Researcher: The binder covers a mostly helical surface of a DUF86 domain-containing protein from Hyphomicrobiales, where hydrophobic side chains lie among polar and charged ones.

The target sequence is MAREFRHALGDTLEAIAGIERATTGKSFEDYQSDWLLKHAVQRAIEIISEASRALPEDVKAIRPEVPWPQVRTIGNVLRHEYHGLSDRIIWGVVIDELPALKMAILVLNEKFGSP

The starting binder, a 69-residue minibinder, is SEAAERALAELRRIVREGGPTLEELQELKASFIGAAQADPDNIDVELYRGFFKINAMVEEQAEEDARQQ

Predicted starting complex, target first:
Amino acid sequence: MAREFRHALGDTLEAIAGIERATTGKSFEDYQSDWLLKHAVQRAIEIISEASRALPEDVKAIRPEVPWPQVRTIGNVLRHEYHGLSDRIIWGVVIDELPALKMAILVLNEKFGSP
Amino acid sequence: SEAAERALAELRRIVREGGPTLEELQELKASFIGAAQADPDNIDVELYRGFFKINAMVEEQAEEDARQQ
Repeated sequence: MAREFRHALGDTLEAIAGIERATTGKSFEDYQSDWLLKHAVQRAIEIISEASRALPEDVKAIRPEVPWPQVRTIGNVLRHEYHGLSDRIIWGVVIDELPALKMAILVLNEKFGSP
Repeated sequence: SEAAERALAELRRIVREGGPTLEELQELKASFIGAAQADPDNIDVELYRGFFKINAMVEEQAEEDARQQ
């Protein structure tokens, strides 16, 4: 018996794992010059953002160190073209933010995601 | 950069003091964009985290204003 938001936790982990697999061992220059990789990473981050909207507030409160408002709105940030800045910003998210988000989602998934 | 430091300081002030108007938040967002554009190869963790935070604050304030008269 699955709770409704359980799939959102799984979707988030799958998206993070996909990004990790695609970016491991790559530099920013590798990322910036790879049209397919940029689109794949952007799409995966949008999936993460939309999945976070499905999480109840009491579930998010278990990991309050996660900046849930920023996660919720990152899709709007990615759709705005800030004069070529998005590549650097998205890469910063991949390198510096996703590892902590992954750990938080793993904790939540352990509590709610498996029957 | 000095522009990035000024933008970050203003963000910290607004978070500490609370109660910003949507106009104040939008002006601060513009200053983050300007700071990033001035030196796009040196966007550090503090600057982009601040950028995400100001974007979230703008959206939240706009939603709040829409609920009020």

How do they fit together?

Modeller: The binder's third helix lays F51 and F52 against a hydrophobic patch around target V77 and I89, while its second helix reaches target L85. All structures here are computed, and each change in binding reflects how a prediction rates that variant's interface, with nothing measured.

Researcher: What does A to M at position 36, in the binder's second helix, do?

Modeller: Predicted binding is greatly improved, and this design becomes the baseline for further swaps. Methionine rests on target L85 as alanine does, but its longer, flexible side chain probably fills the space better. Elsewhere, binder Q37 meets target L85, binder Y48 leans on target D96, and binder N55 gains a hydrogen bond to the backbone of target T73.

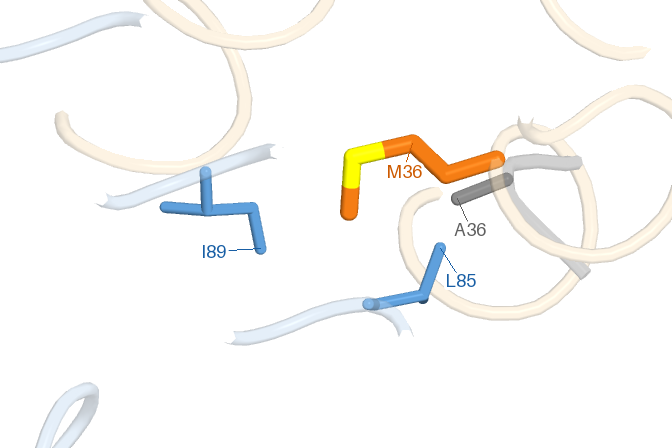
A to M at binder position 36, with the old side chain in gray, the new one in orange, and target L85 and I89 in blue. These views use one predicted model apiece and draw its polar contacts as dashes; only those that persist from model to model count as bonds in the text.

Researcher: And E to M at position 63, in the third helix?

Modeller: That reduces predicted binding, so the baseline stays. Glutamate forms a salt bridge with target R72, whereas methionine only grazes it, apparently too little to replace the charge pair.

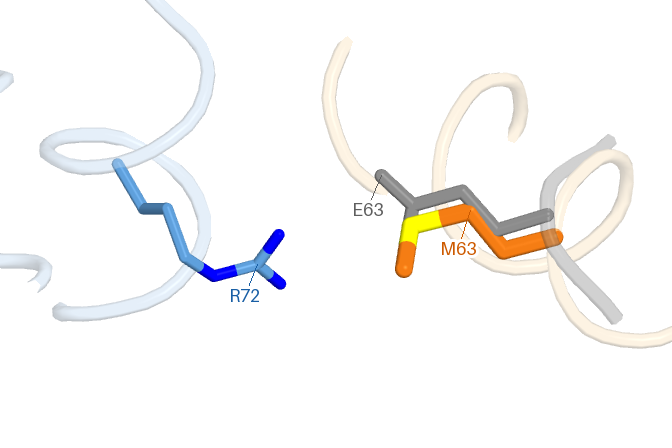
E to M at position 63, beside target R72.

Researcher: What about E to V at position 59, a turn earlier?

Modeller: Predicted binding is improved, and the swap is kept. Both side chains lie against target T73 and N76, though valine gives up the hydrogen bond to N76. A compact nonpolar group may suit this spot because it avoids partly burying a charge.

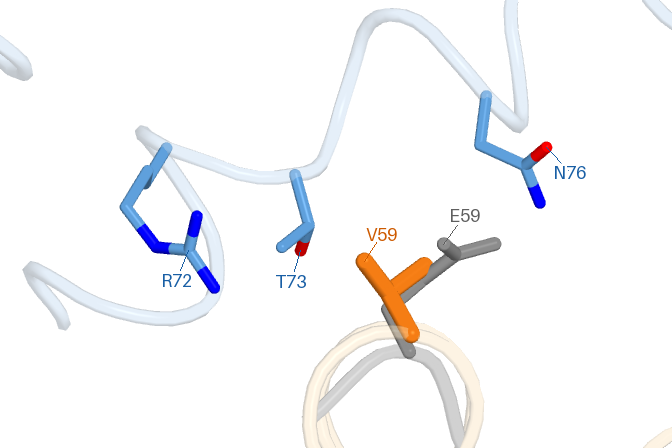
E to V at position 59, with target R72, T73 and N76.

Researcher: How does N to Y at position 55, on the same helix, fare?

Modeller: Predicted binding is sharply reduced. Asparagine hydrogen bonds to target N76 and the T73 backbone while touching V77. With tyrosine, the binder cannot be placed reliably, so crowding by the ring is only a plausible guess.

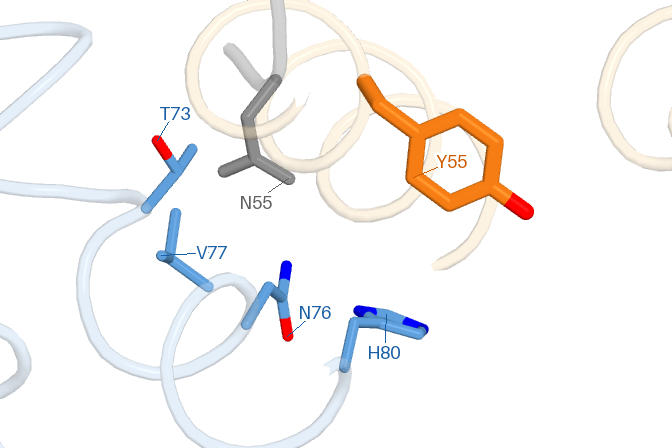
N to Y at position 55, with target T73, N76, V77 and H80.

Researcher: And R to V at position 49, earlier in that helix?

Modeller: This design has much reduced predicted binding. Arginine makes a salt bridge with target E97, which short, neutral valine cannot do. That loss is a likely cause, although the new complex is too uncertain to interpret.

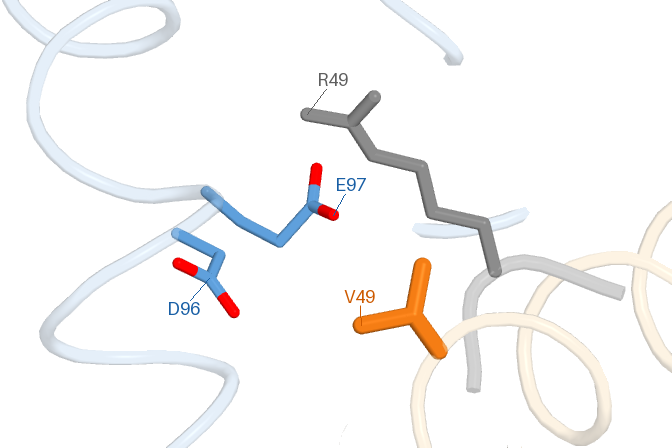
R to V at position 49, near target D96 and E97.

Researcher: What happens with K to L at position 53, a turn further on?

Modeller: Predicted binding is essentially unchanged, and lysine stays. Leucine settles against target Q70, which lysine only brushes. Meanwhile binder Y48 gains contact with target I89 but loses its hydrogen bonds to target D96 and E97, so the effects may cancel.

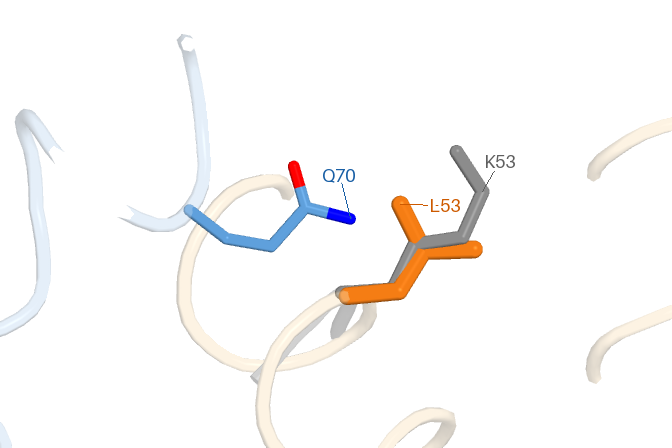
K to L at position 53, beside target Q70.

Researcher: What about Y to R at position 48, also in the third helix?

Modeller: It improves predicted binding and joins the baseline. Tyrosine lies against target G92 and E97, hydrogen bonding to the G92 backbone and to D96 and E97. Arginine lies along target I89 and G92 and forms salt bridges with those acids, suggesting that positive charge suits this patch better.

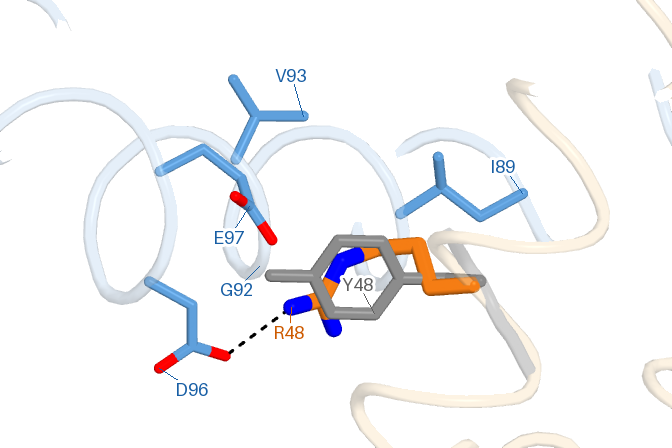
Y to R at position 48, with target I89, G92, V93, D96 and E97.

Researcher: Back on the second helix, what does M to Y at position 36 do?

Modeller: Predicted binding is strongly reduced. The baseline's methionine touches target L85 and I89, but tyrosine keeps only I89. Binder Q37 also loses target L85, binder F51 loses target Y82, and binder N55 loses its bond to the target T73 backbone. The rigid ring may shift the binder out of its seat.

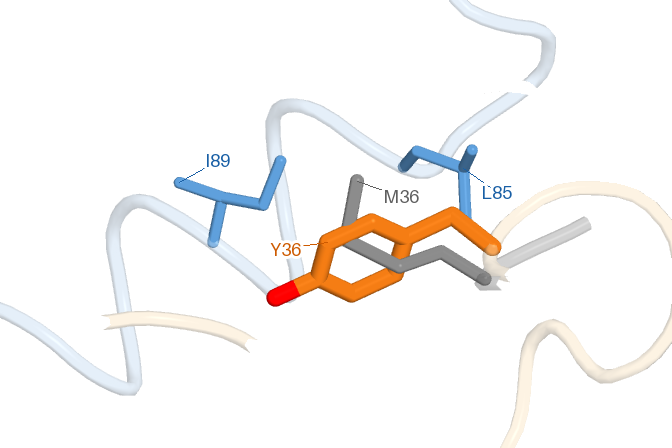
M to Y at position 36, with target L85 and I89.

Researcher: And A to L at position 56, in the third helix?

Modeller: The result is a large reduction in predicted binding. Alanine nestles against target P69, Q70 and T73, while leucine reaches only P69. Binder N55 loses its hydrogen bonds and binder V59 leaves target T73, as though the extra bulk props the helices apart.

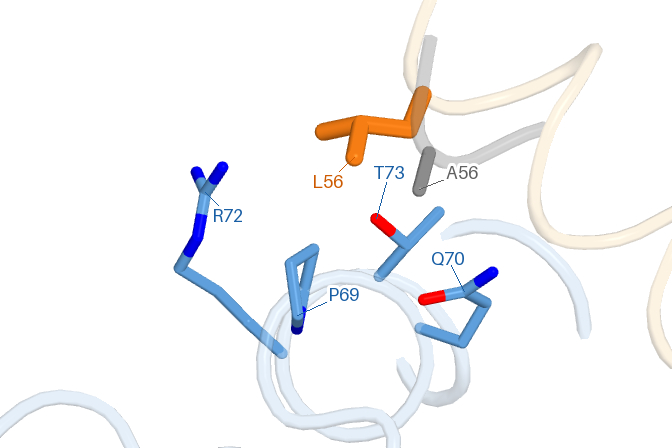
A to L at position 56, with target P69, Q70, R72 and T73.

Researcher: How about D to E at position 41, in the loop between the second and third helices?

Modeller: Predicted binding is about the same, so aspartate remains. Its salt bridge with target R88 dwindles to a glancing contact with the longer glutamate, which suggests that this pairing contributes little.

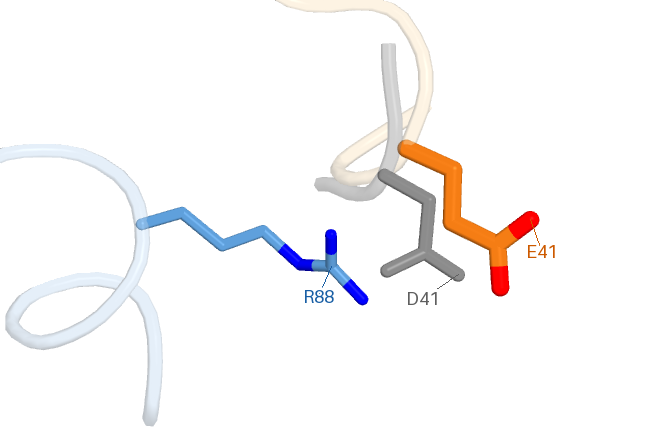
D to E at position 41, beside target R88.

Researcher: What comes of E to R at position 60, in the third helix?

Modeller: Predicted binding is reduced. Glutamate forms a salt bridge with target R72, while arginine finds no lasting partner and may be repelled by the like charge. Binder N55 also loses its hydrogen bond to target N76.

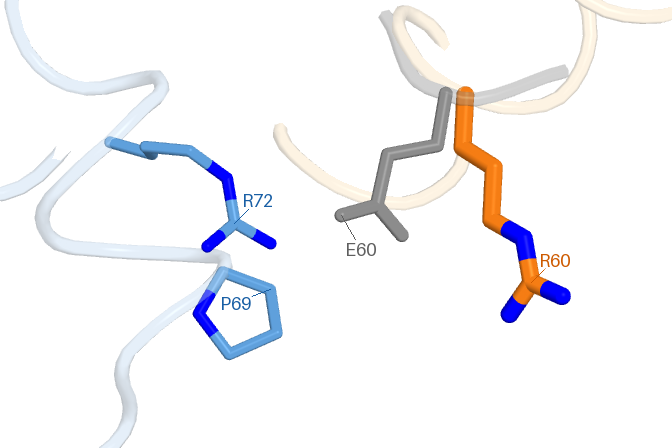
E to R at position 60, with target P69 and R72.

Researcher: And N to H at position 55?

Modeller: This swap reduces predicted binding. Histidine keeps the bond to the target T73 backbone and presses against T73, N76 and V77, but lacks asparagine's hydrogen bond to N76. The small amide seems to fit these polar partners better than a ring does.

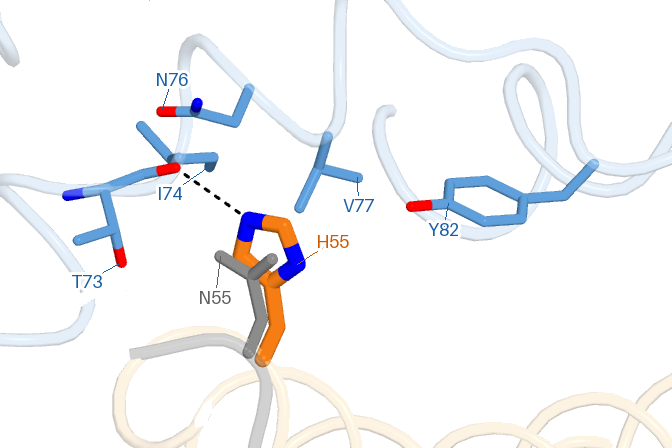
N to H at position 55, with target T73, I74, N76, V77 and Y82.

Researcher: What about I to L at position 33, in the second helix?

Modeller: Predicted binding holds roughly level, and the baseline keeps isoleucine. Either side chain rests on target Y82, so the contact appears tolerant of where the chain branches.

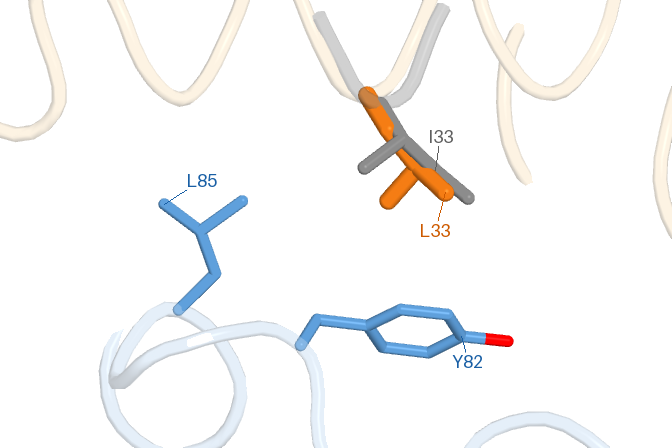
I to L at position 33, with target Y82 and L85.

Researcher: How does E to M at position 60 fare?

Modeller: It leaves predicted binding about unchanged and is not kept. Methionine gives up the salt bridge and merely skims target P69 and R72. Since a neutral residue is tolerated, arginine's penalty here probably owes more to its positive charge than to the missing bridge.

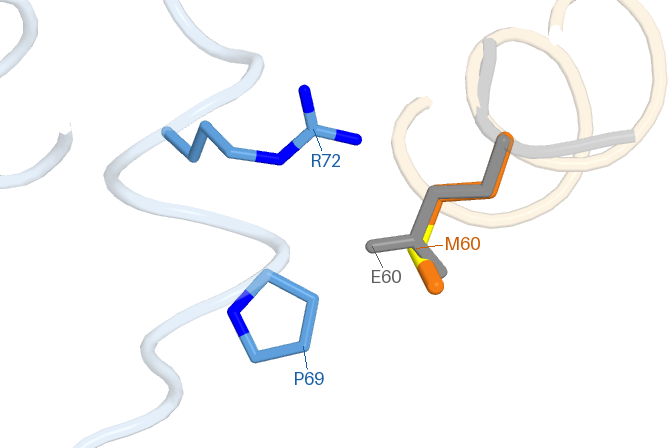
E to M at position 60, with target P69 and R72.

Researcher: And Q to A at position 37, in the second helix?

Modeller: There is little change in predicted binding, so glutamine stays. It sits against target L85, whereas alanine scarcely reaches target H83 and L85. Binder K29 now touches and hydrogen bonds to target Y82, which may compensate.

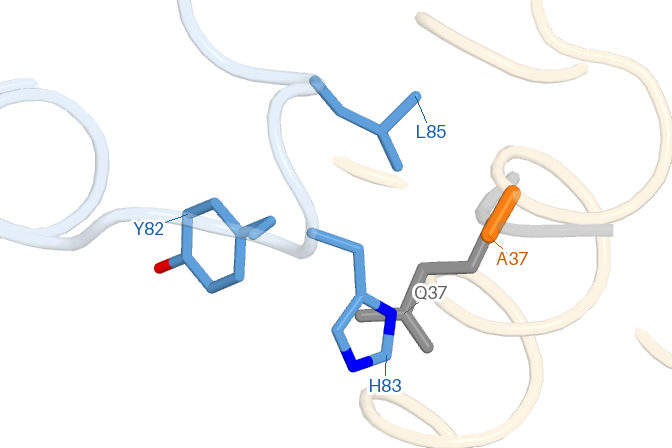
Q to A at position 37, with target Y82, H83 and L85.

Researcher: What does M to E at position 36 do?

Modeller: Predicted binding is heavily reduced, and no trustworthy bound arrangement emerges. Methionine's partners, target L85 and I89, are hydrophobic, so a carboxylate would presumably have to shed water with nothing to pair with.

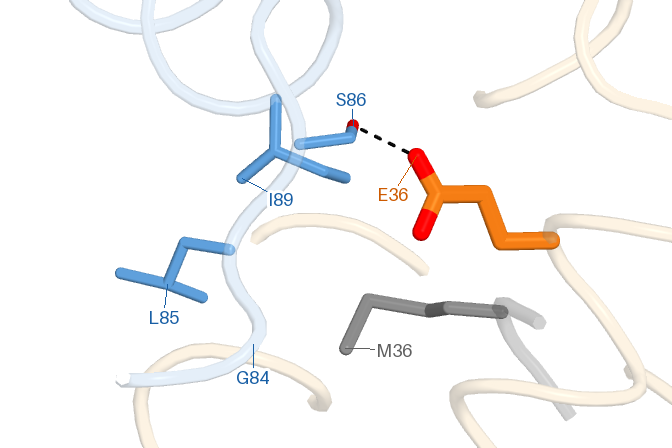
M to E at position 36, with target G84, L85, S86 and I89.

Researcher: What about A to I at position 56?

Modeller: That greatly reduces predicted binding. Isoleucine retains target P69 and T73 but loses Q70. Binder N55 loses its hydrogen bonds, and binder R49 no longer lies snugly against target E97. As with leucine, the space seems too tight for a large side chain.

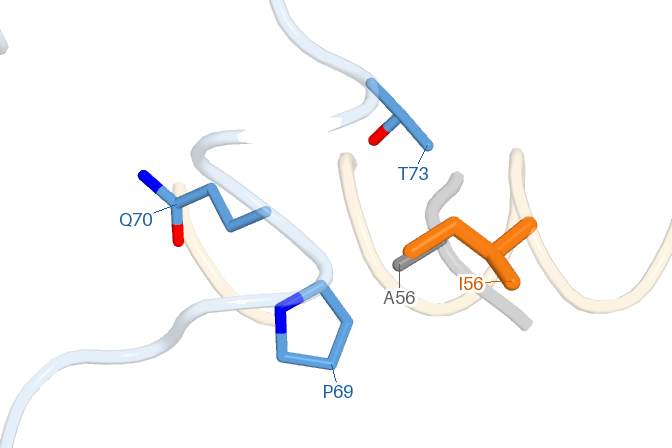
A to I at position 56, with target P69, Q70 and T73.

Researcher: And K to L at position 53, now that the baseline carries R48?

Modeller: On this baseline, predicted binding is reduced, so lysine stays. Leucine again makes fuller contact with target Q70, but binder N55 loses its hydrogen bond to target N76. That loss may matter, though the contacts do not show why the swap behaves differently here.

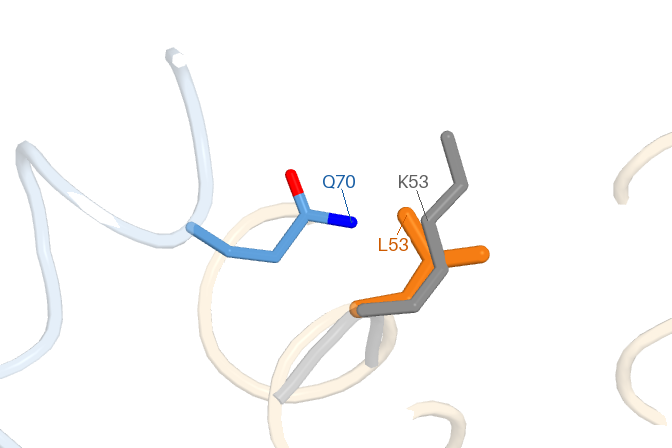
K to L at position 53, next to target Q70.

Researcher: Which design is best overall?

Modeller: The one combining A to M at position 36, E to V at position 59 and Y to R at position 48. Its predicted binding is greatly improved over the start, and its interface is modelled with confidence.

Its sequence is SEAAERALAELRRIVREGGPTLEELQELKASFIGAMQADPDNIDVELRRGFFKINAMVVEQAEEDARQQ

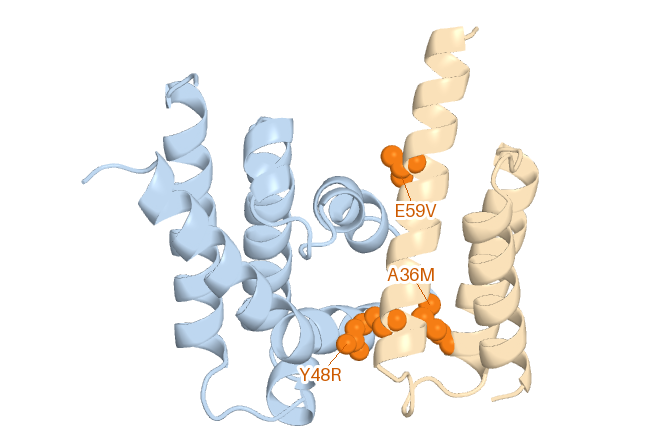
The whole final complex, with the target in pale blue, the binder in pale orange, and side chains that differ from the start as orange spheres.

Researcher: What does this target want from a binder?

Modeller: The predictions favor a hydrophobic center with matched charges around it. Binder position 36 does best with flexible, nonpolar methionine against target L85 and I89. Binder F51 and F52 cover the patch around target V77 and I89, though no swap tests them. Along target P69 to V77, the preferred binder residues are a hydrogen-bonding asparagine at 55, a small alanine at 56 and a compact valine at 59. Arginines at binder positions 48 and 49 suit the acidic patch of target D96 and E97, and glutamate at binder position 63 suits target R72.

On the binder, the predictions argue against tyrosine or glutamate at 36, rings at 55, bulk at 56, positive charge at 60, and removing the charge at 49 or 63. Leucine at 53 is neutral at best, while positions 33, 37 and 41 tolerate the swaps tried.